Let's begin with an arginine. It sat on a helix of our target, tubulin-specific chaperone A from Mucoromycota, and it offered a binder two things: a long hydrocarbon stem to lean against and a positive tip to pair with.

Here is the target: MSLRDLKIKTGVVVRLSKEEKSYHKEVEDQEKRIEKLAANGADSAVLNKEKEVLEESQRMIPDVQKRLKGAYEELRNLVNQKNPSWIGTKELTEAEKTLENVGSEIGAQNQK

And here is the starting design, an 88-residue minibinder: MSEEEKKKLKKFFDDLKAEIKKDKKAAKGDSLAMNEFRRKRRRNPAFRFLTRLVLEGKDPKLLQEIAESEELFEAMMEVLDVFYGDDQ

Structure prediction before any mutation:
């Protein structure tokens, strides 16, 4: 298991966390857009199309959350192997920081 | 992986990076435009190949081969950094 492998696995967790936040923001933005279009008298064909975009983004959230949890657990297992070749490296420091930051996010998600 | 395959993959990453950088710059500063940029990129077959490879673990042997080449590894990481990086 190389330092590049550790960097890749750390990056997966970071990027999936960013994807989850992006989908939540897209849902919020799309809800506001639909509300504004409806208030301005948009016809049902326009509103239905915009609702399909909203529903697509909503479906992606559980999927990305599942992938994030799996990637987090994989990274944590790698770090727990205590590879002596990684001691003192930036890659290990980044992995540990990532686990700490994202671990609190996943913990909050599980407790609801 | 042959040297010819490495050259093709390097070009693939470089071209994808340039496309993403251009499209992201065009969407900068507008939240709705940025959302459309992300949706368009997620549907793009070239970007989906990359995200399946890196984020979904679809081809671990290929990912390992890329990680063994400094040039390919850096090119791949740069594509992801442009897409997921903070807006400037």
């Amino acid at each position: 298991m190389s330092l590049r492998d550790l960097k890749i696995k750390t990056g997966v967790v970071v990027r999936l966390s960013k994807e989850e936040k992006s989908y939540h923001k897209e849902v919020e933005d799309q809800e506001k857009r639909i509300e504004k279009l409806a208030a301005n008298g948009a016809d049902s064909a326009v509103l239905n199309k915009e609702k399909e975009v909203l529903e697509e983004s909503q479906r992606m959230i559980p999927d990305v959350q599942k992938r994030l949890k799996g990637a987090y657990e994989e990274l944590r297992n790698l770090v727990n192997q205590k590879n002596p070749s990684w001691i003192g490296t930036k890659e290990l420091t980044e992995a540990e920081k990532t686990l700490e930051n994202v671990g609190s996010e996943i913990g909050a998600q599980n407790q609801k | 992986m042959s040297e010819e395959e490495k050259k093709k993959l390097k070009k693939f990453f470089d071209d994808l990076k340039a496309e993403i950088k251009k499209d992201k710059k065009a969407a900068k500063g507008d939240s709705l435009a940025m959302n459309e940029f992300r949706r368009k990129r997620r549907r793009n077959p070239a970007f989906r190949f990359l995200t399946r490879l890196v984020l979904e673990g679809k081809d671990p042997k290929l990912l390992q081969e890329i990680a063994e080449s400094e040039e390919l590894f850096e090119a791949m990481m740069e594509v992801l950094d442009v897409f997921y990086g903070d807006d400037q």

Nobody measured binding here; every structure and outcome I'll describe was predicted by computer.

That arginine was the target's R15. Toward one side of it lay nonpolar I8 and V12 and basic R4 and K7; toward the other ran acidic E19, E26 and D29. The binder faced those acids with helix 2 and covered the rest with helices 3 to 5. Each trial made substitutions in the best design so far, which I'll call the working design, and was judged against it.

## Trial 1

When L63→Q + M76→F was introduced, predicted binding weakened. The binder's L63 had rested against the target's I8, whereas glutamine hydrogen-bonded to neighboring K9. The new phenylalanine reached I8, as did binder M77, so that patch still had partners. Perhaps they were a poor exchange for the leucine, though binder S31 also lost its hydrogen bond to target K25.

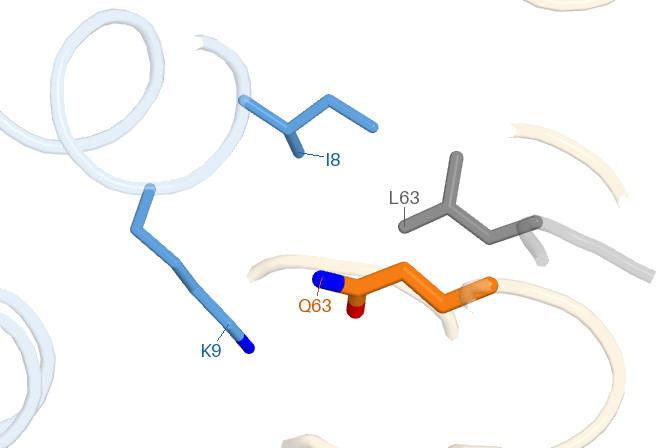
L63→Q beside target I8 and K9, with the old side chain gray, the new one orange and target residues blue, as in all the close-ups. Only one of the repeated predictions is pictured each time, with dashes for its possible hydrogen bonds; the text counts only contacts that most of the models share.

## Trial 2

I'd call L55→F + S69→N a predicted loser for binding. Binder L55 had spanned the target's V12, R15 and L16; phenylalanine let go of R15, and binder L63 came off target I8. Loop position 69 only grazed target R4 with either side chain. My inference is that the rigid ring fitted less well than leucine.

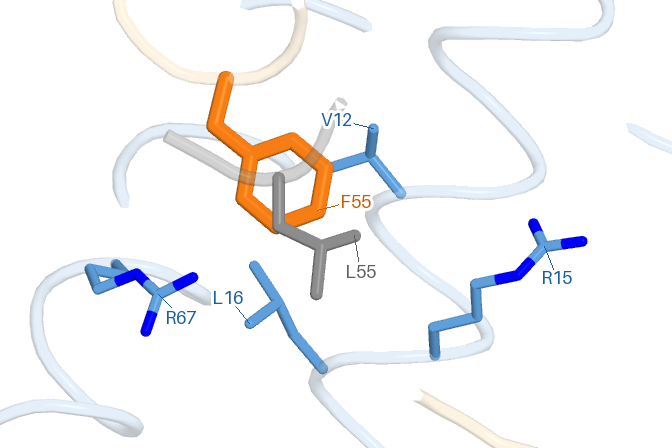
L55→F with target V12, R15, L16 and R67.

## Trial 3

All told, the R39→Y + M77→V variant bound about the same in the model, and was not kept. Binder position 39 traded a salt bridge with target E26 for packing and a hydrogen bond with target E56, while staying against V53. The shorter valine at 77 gave up methionine's contact with target K7. Gains and losses may simply have cancelled.

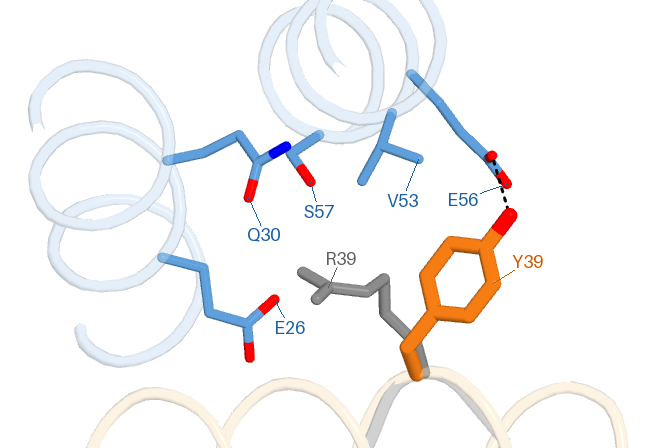
R39→Y among target E26, Q30, V53, E56 and S57.

## Trial 4

For L55→F + Y84→R, expected binding was weaker than the working design's. The binder's Y84 had lain across target R15, K18 and E19, with a backbone hydrogen bond to K18. Arginine made only glancing contacts, plausibly because its charge was unwelcome beside two basic residues. The phenylalanine, which this time lost target L16, may have shared the blame.

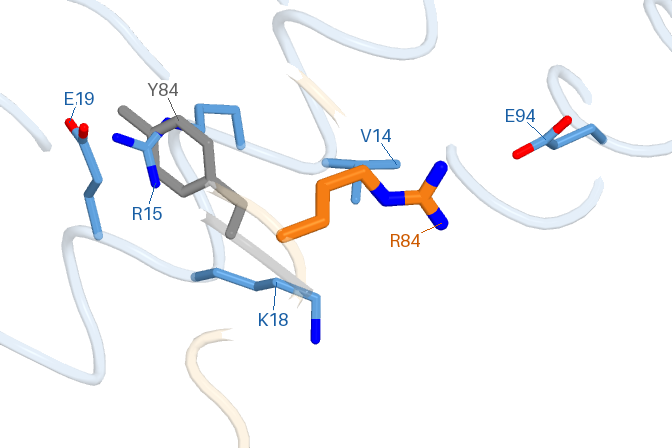
Y84→R with target V14, R15, K18, E19 and E94.

## Trial 5

With A67→W + E68→W applied, modelled binding was reduced. Binder W67 kept the backbone hydrogen bond to target R4 and added packing against R4 and I8, while W68 hardly engaged. But the binder's L63, E70 and F73 lost their respective contacts with target I8, R4 and K7, as though the extra bulk had crowded them out.

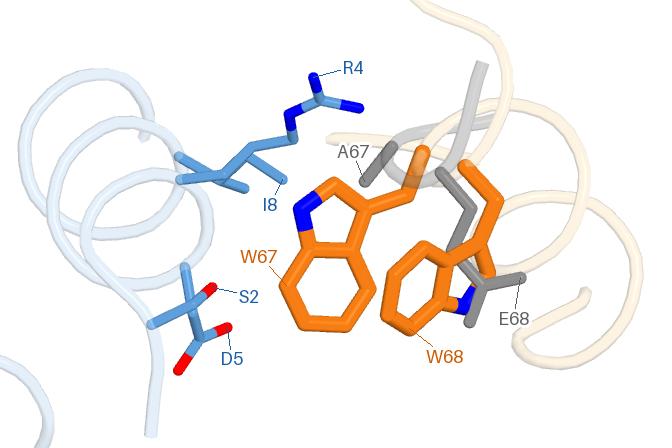
A67→W + E68→W near target S2, R4, D5 and I8.

## Trial 6

When S69→W + F83→K went into the binder, predicted binding stayed about the same. Tryptophan brushed target R4 as lightly as serine had, and lysine gave up only a faint contact with target E19. Both positions were peripheral, which probably explains why such different chemistry mattered so little. The starting sequence remained the working design.

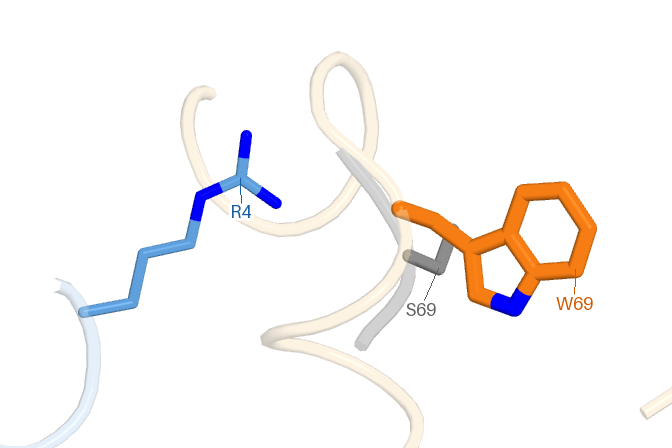
S69→W next to target R4.

## Trial 7

On the prediction, I'd call N35→D + A67→V a winner, and the pair entered the working design. Binder N35 had hydrogen-bonded to target D29. Aspartate instead formed a salt bridge with target K25, although it sat close to the like charges of E26 and D29.

Valine at 67 kept the backbone hydrogen bond to target R4 and added packing there, without the losses seen around tryptophan. A modest gain in size may have suited that spot, but we can't divide the credit between the two substitutions.

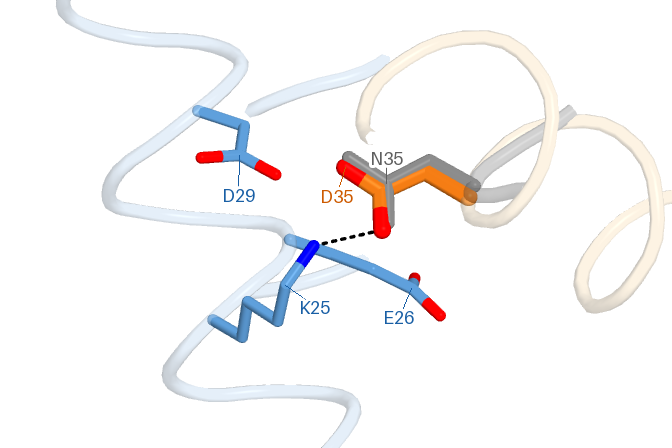
N35→D with target K25, E26 and D29.

## Trial 8

All told, the R38→M + Y84→I variant was computed to bind far more weakly. Binder position 38 stayed at the fringe. Isoleucine at 84 nestled against target G11, V14, R15 and K18 but left E19, and binder R42 lost both its salt bridge to E19 and its hydrogen bond to target Y23. New nonpolar contacts apparently could not repay that disruption.

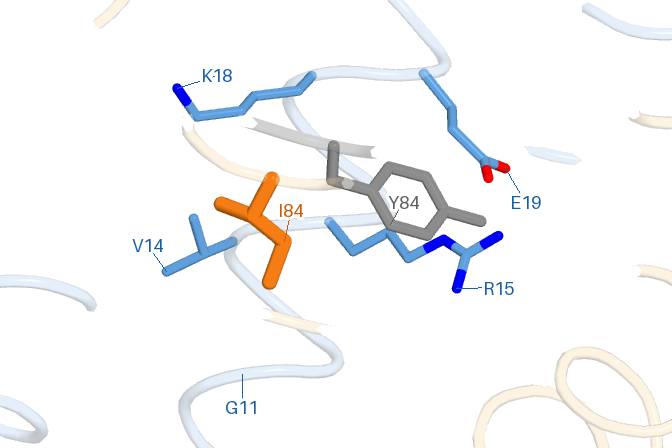
Y84→I with target G11, V14, R15, K18 and E19.

## Trial 9

For R39→P + L80→V, expected binding fell far below the working design's. Valine still touched target R15, but proline lost the arginine's contacts with target E26 and V53, and binder S31 and L32 came away from target D29. Since tyrosine at 39 had been tolerated without the E26 salt bridge, I suspect the backbone: proline lacks the amide hydrogen a helix relies on, and may have distorted helix 2.

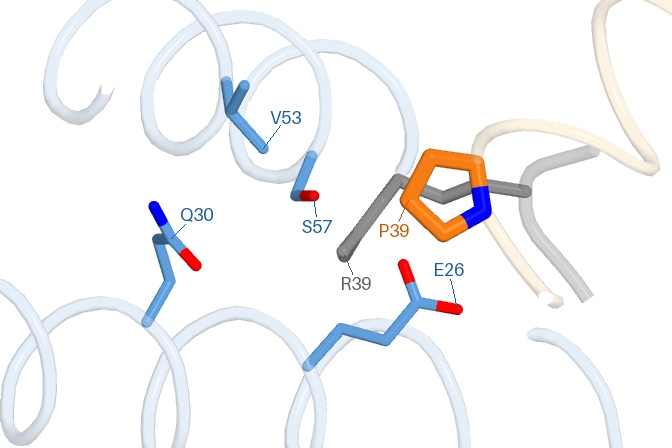
R39→P with target E26, Q30, V53 and S57.

## Trial 10

With L32→F + S69→E applied, binding was predicted to drop. Binder position 32 moved its packing from target D29 to R33, and glutamate at 69 formed no salt bridge with nearby target R4. Farther away, binder R42, L55 and L63 lost contacts with target E19, R15 and I8, respectively, suggesting that the binder had shifted in its seat.

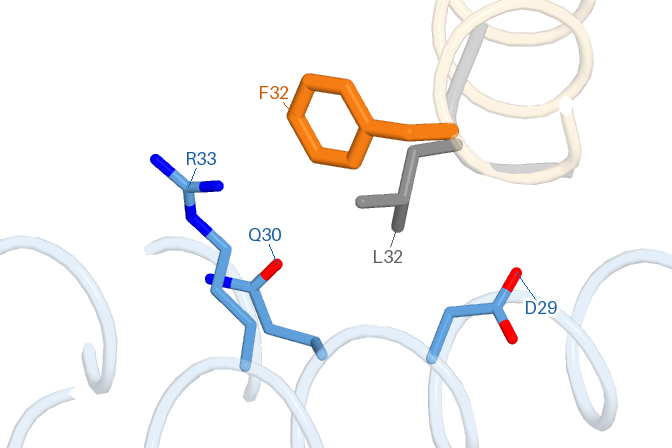
L32→F beside target D29, Q30 and R33.

## Trial 11

When L32→N + V54→W was introduced, computed binding weakened. Asparagine kept little of leucine's contact with target D29. Tryptophan reached target V12 and R15 from a previously marginal position, but its binder neighbor L55 slipped from R15 to target L16. The large ring may therefore have displaced a useful contact in making its own.

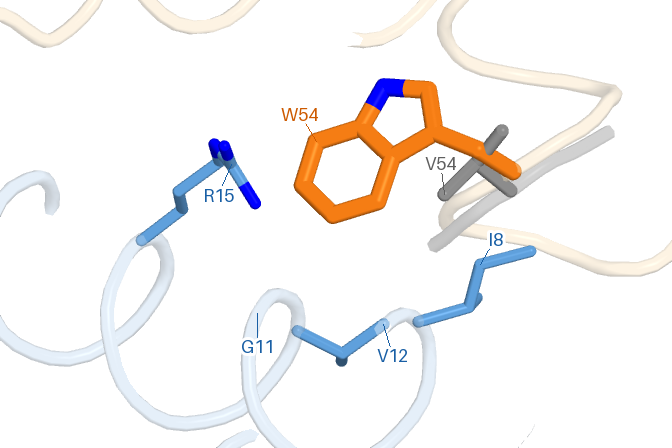
V54→W with target I8, G11, V12 and R15.

## Trial 12

I'd call E56→D + M77→E a winner for predicted binding, and both substitutions were carried forward. At binder position 56, the shorter acid preserved the salt bridge to target R67. At 77, methionine's packing against target K7 gave way to a salt bridge with R15, which binder D81 also engaged. That second acid at the arginine's tip is an appealing explanation, though it was never tested alone.

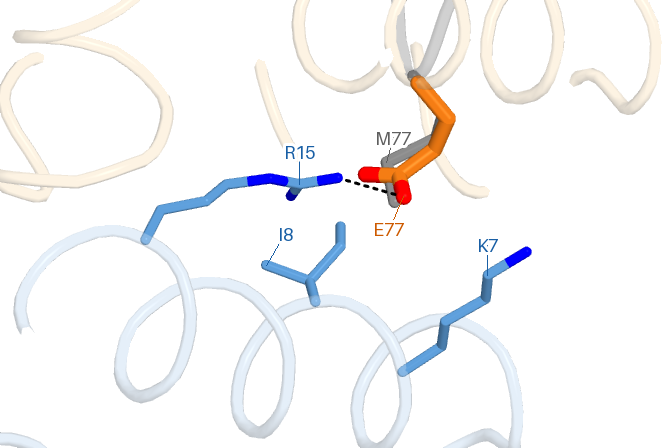
M77→E with target K7, I8 and R15.

## Trial 13

All told, the S69→D + Y84→W variant bound more weakly in the model. Binder position 69 again made little contact. Tryptophan stayed against target R15 and E19 and hydrogen-bonded to E19, but the backbone bond to K18 disappeared. Binder R42 also lost its salt bridge to E19, and binder L55 left target V12 and R15 for L16. Even another aromatic residue seemed to unsettle the interface.

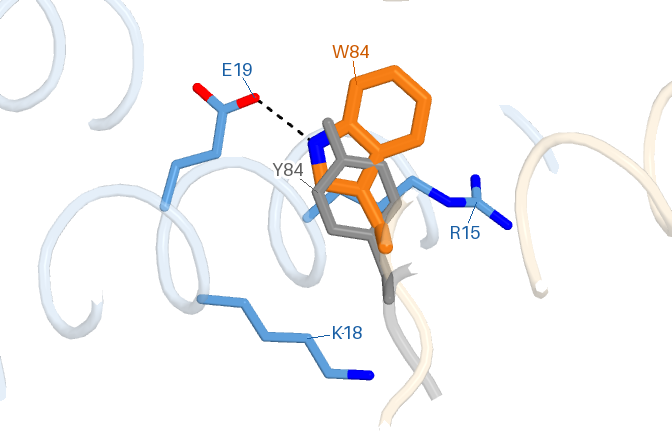
Y84→W against target R15, K18 and E19.

## Trial 14

For R42→V + Y84→D, expected binding was much weaker than the working design's. Binder R42 had bridged target E19 and E26 while leaning on Y23; valine had neither the charge nor the reach for that. Aspartate at 84 gained a salt bridge to target R15 but surrendered tyrosine's contacts with K18 and E19. So E19 lost both partners at once, which may account for the size of the drop.

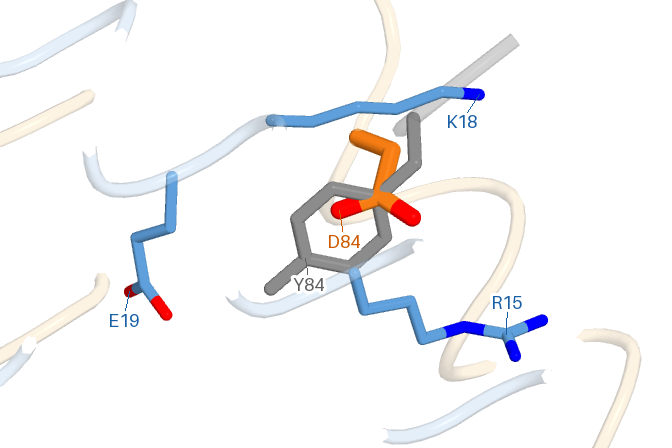
Y84→D with target R15, K18 and E19.

## Trial 15

With E68→I + Y84→R applied, predicted binding was sharply reduced. The model could not place this binder reliably, so there were no new contacts to explain the result. Binder E68 had scarcely met the target while Y84 had been closely engaged, which makes the arginine my suspect, but only that.

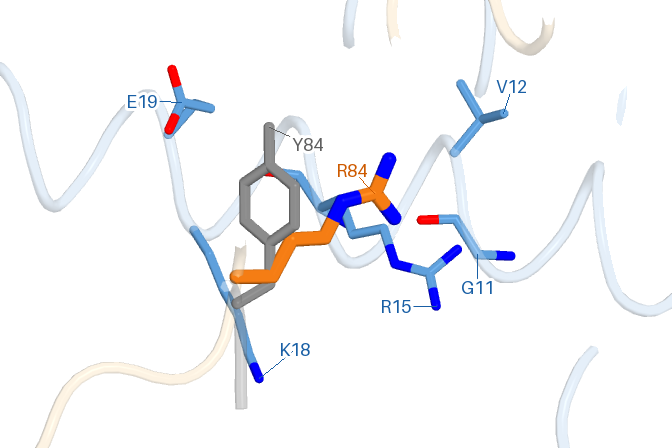
Y84→R, with the variant laid onto the earlier design's pose, near target G11, V12, R15, K18 and E19.

## Trial 16

When R38→Q + L63→D went in, modelled binding weakened greatly. Binder position 38 skimmed target S22 and E26 before and after. At 63, leucine's packing against target I8 vanished, and aspartate found no lasting partner. Putting a charge by a nonpolar surface tends to cost it hydration, and together with the earlier glutamine, this suggested that the position favored a hydrophobic side chain.

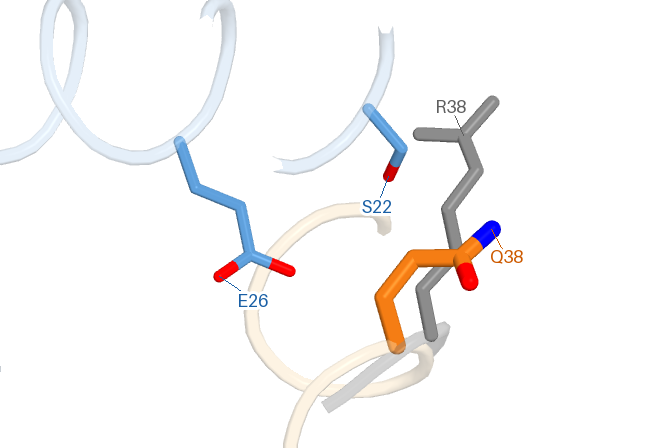
R38→Q near target S22 and E26.

## Trial 17

I'd call L55→F + L80→E a heavy loser in the prediction. Phenylalanine touched target V12, R15 and now L16, while glutamate kept leucine's packing against R15 and added a salt bridge. Those contacts don't explain the loss. Possibly a third acid beside binder E77 and D81 was too much charge, or the ring fitted poorly, as I had suspected earlier.

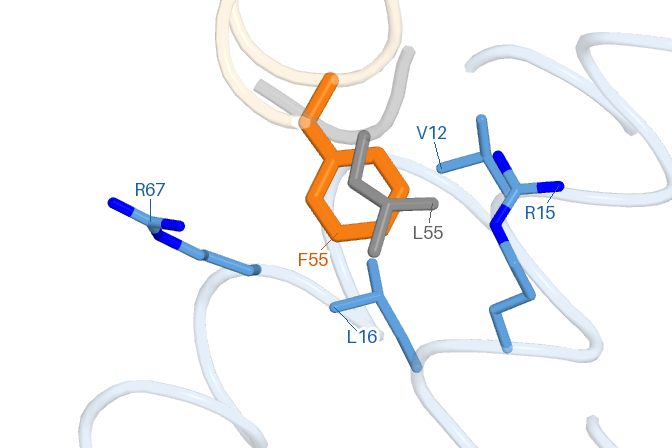
L55→F among target V12, R15, L16 and R67.

## The final design

The best design came from trial 12 and carried N35→D + E56→D + A67→V + M77→E. It was predicted to bind far better than the start, with a confidently modelled interface.

Here is its sequence: MSEEEKKKLKKFFDDLKAEIKKDKKAAKGDSLAMDEFRRKRRRNPAFRFLTRLVLDGKDPKLLQEIVESEELFEAMEEVLDVFYGDDQ

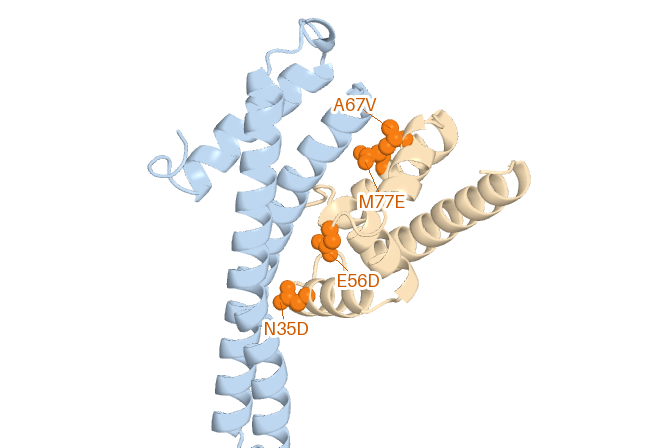
The whole final complex, with the target pale blue, the binder pale orange and the side chains that differ from the start as orange spheres.

So what did this target want? Substitutions always came in pairs, so lessons about single positions are inferences. Around the target's R15, the predictions favored packing from binder L55, L80 and Y84, with acids at 77 and 81 to meet the charge. Every variant that replaced Y84 or put phenylalanine at 55 fared worse.

At the target's R4, K7 and I8, they favored nonpolar contact from binder L63, F73 and a modestly sized V67. Opposite the acids, they favored an intact helix 2, with binder R42 reaching target E19 and E26, binder R43 pairing with target E56, and binder S31 and L32 meeting target D29. Aspartate at binder 35 belonged to a favored pair, although its salt bridge to target K25 was absent from the final model. Either acid at binder 56 could pair with target R67.

As for what to avoid, the predictions argued against proline in helix 2, polar residues at binder 63, a further acid at 80, and large rings that gained contacts at their neighbors' expense.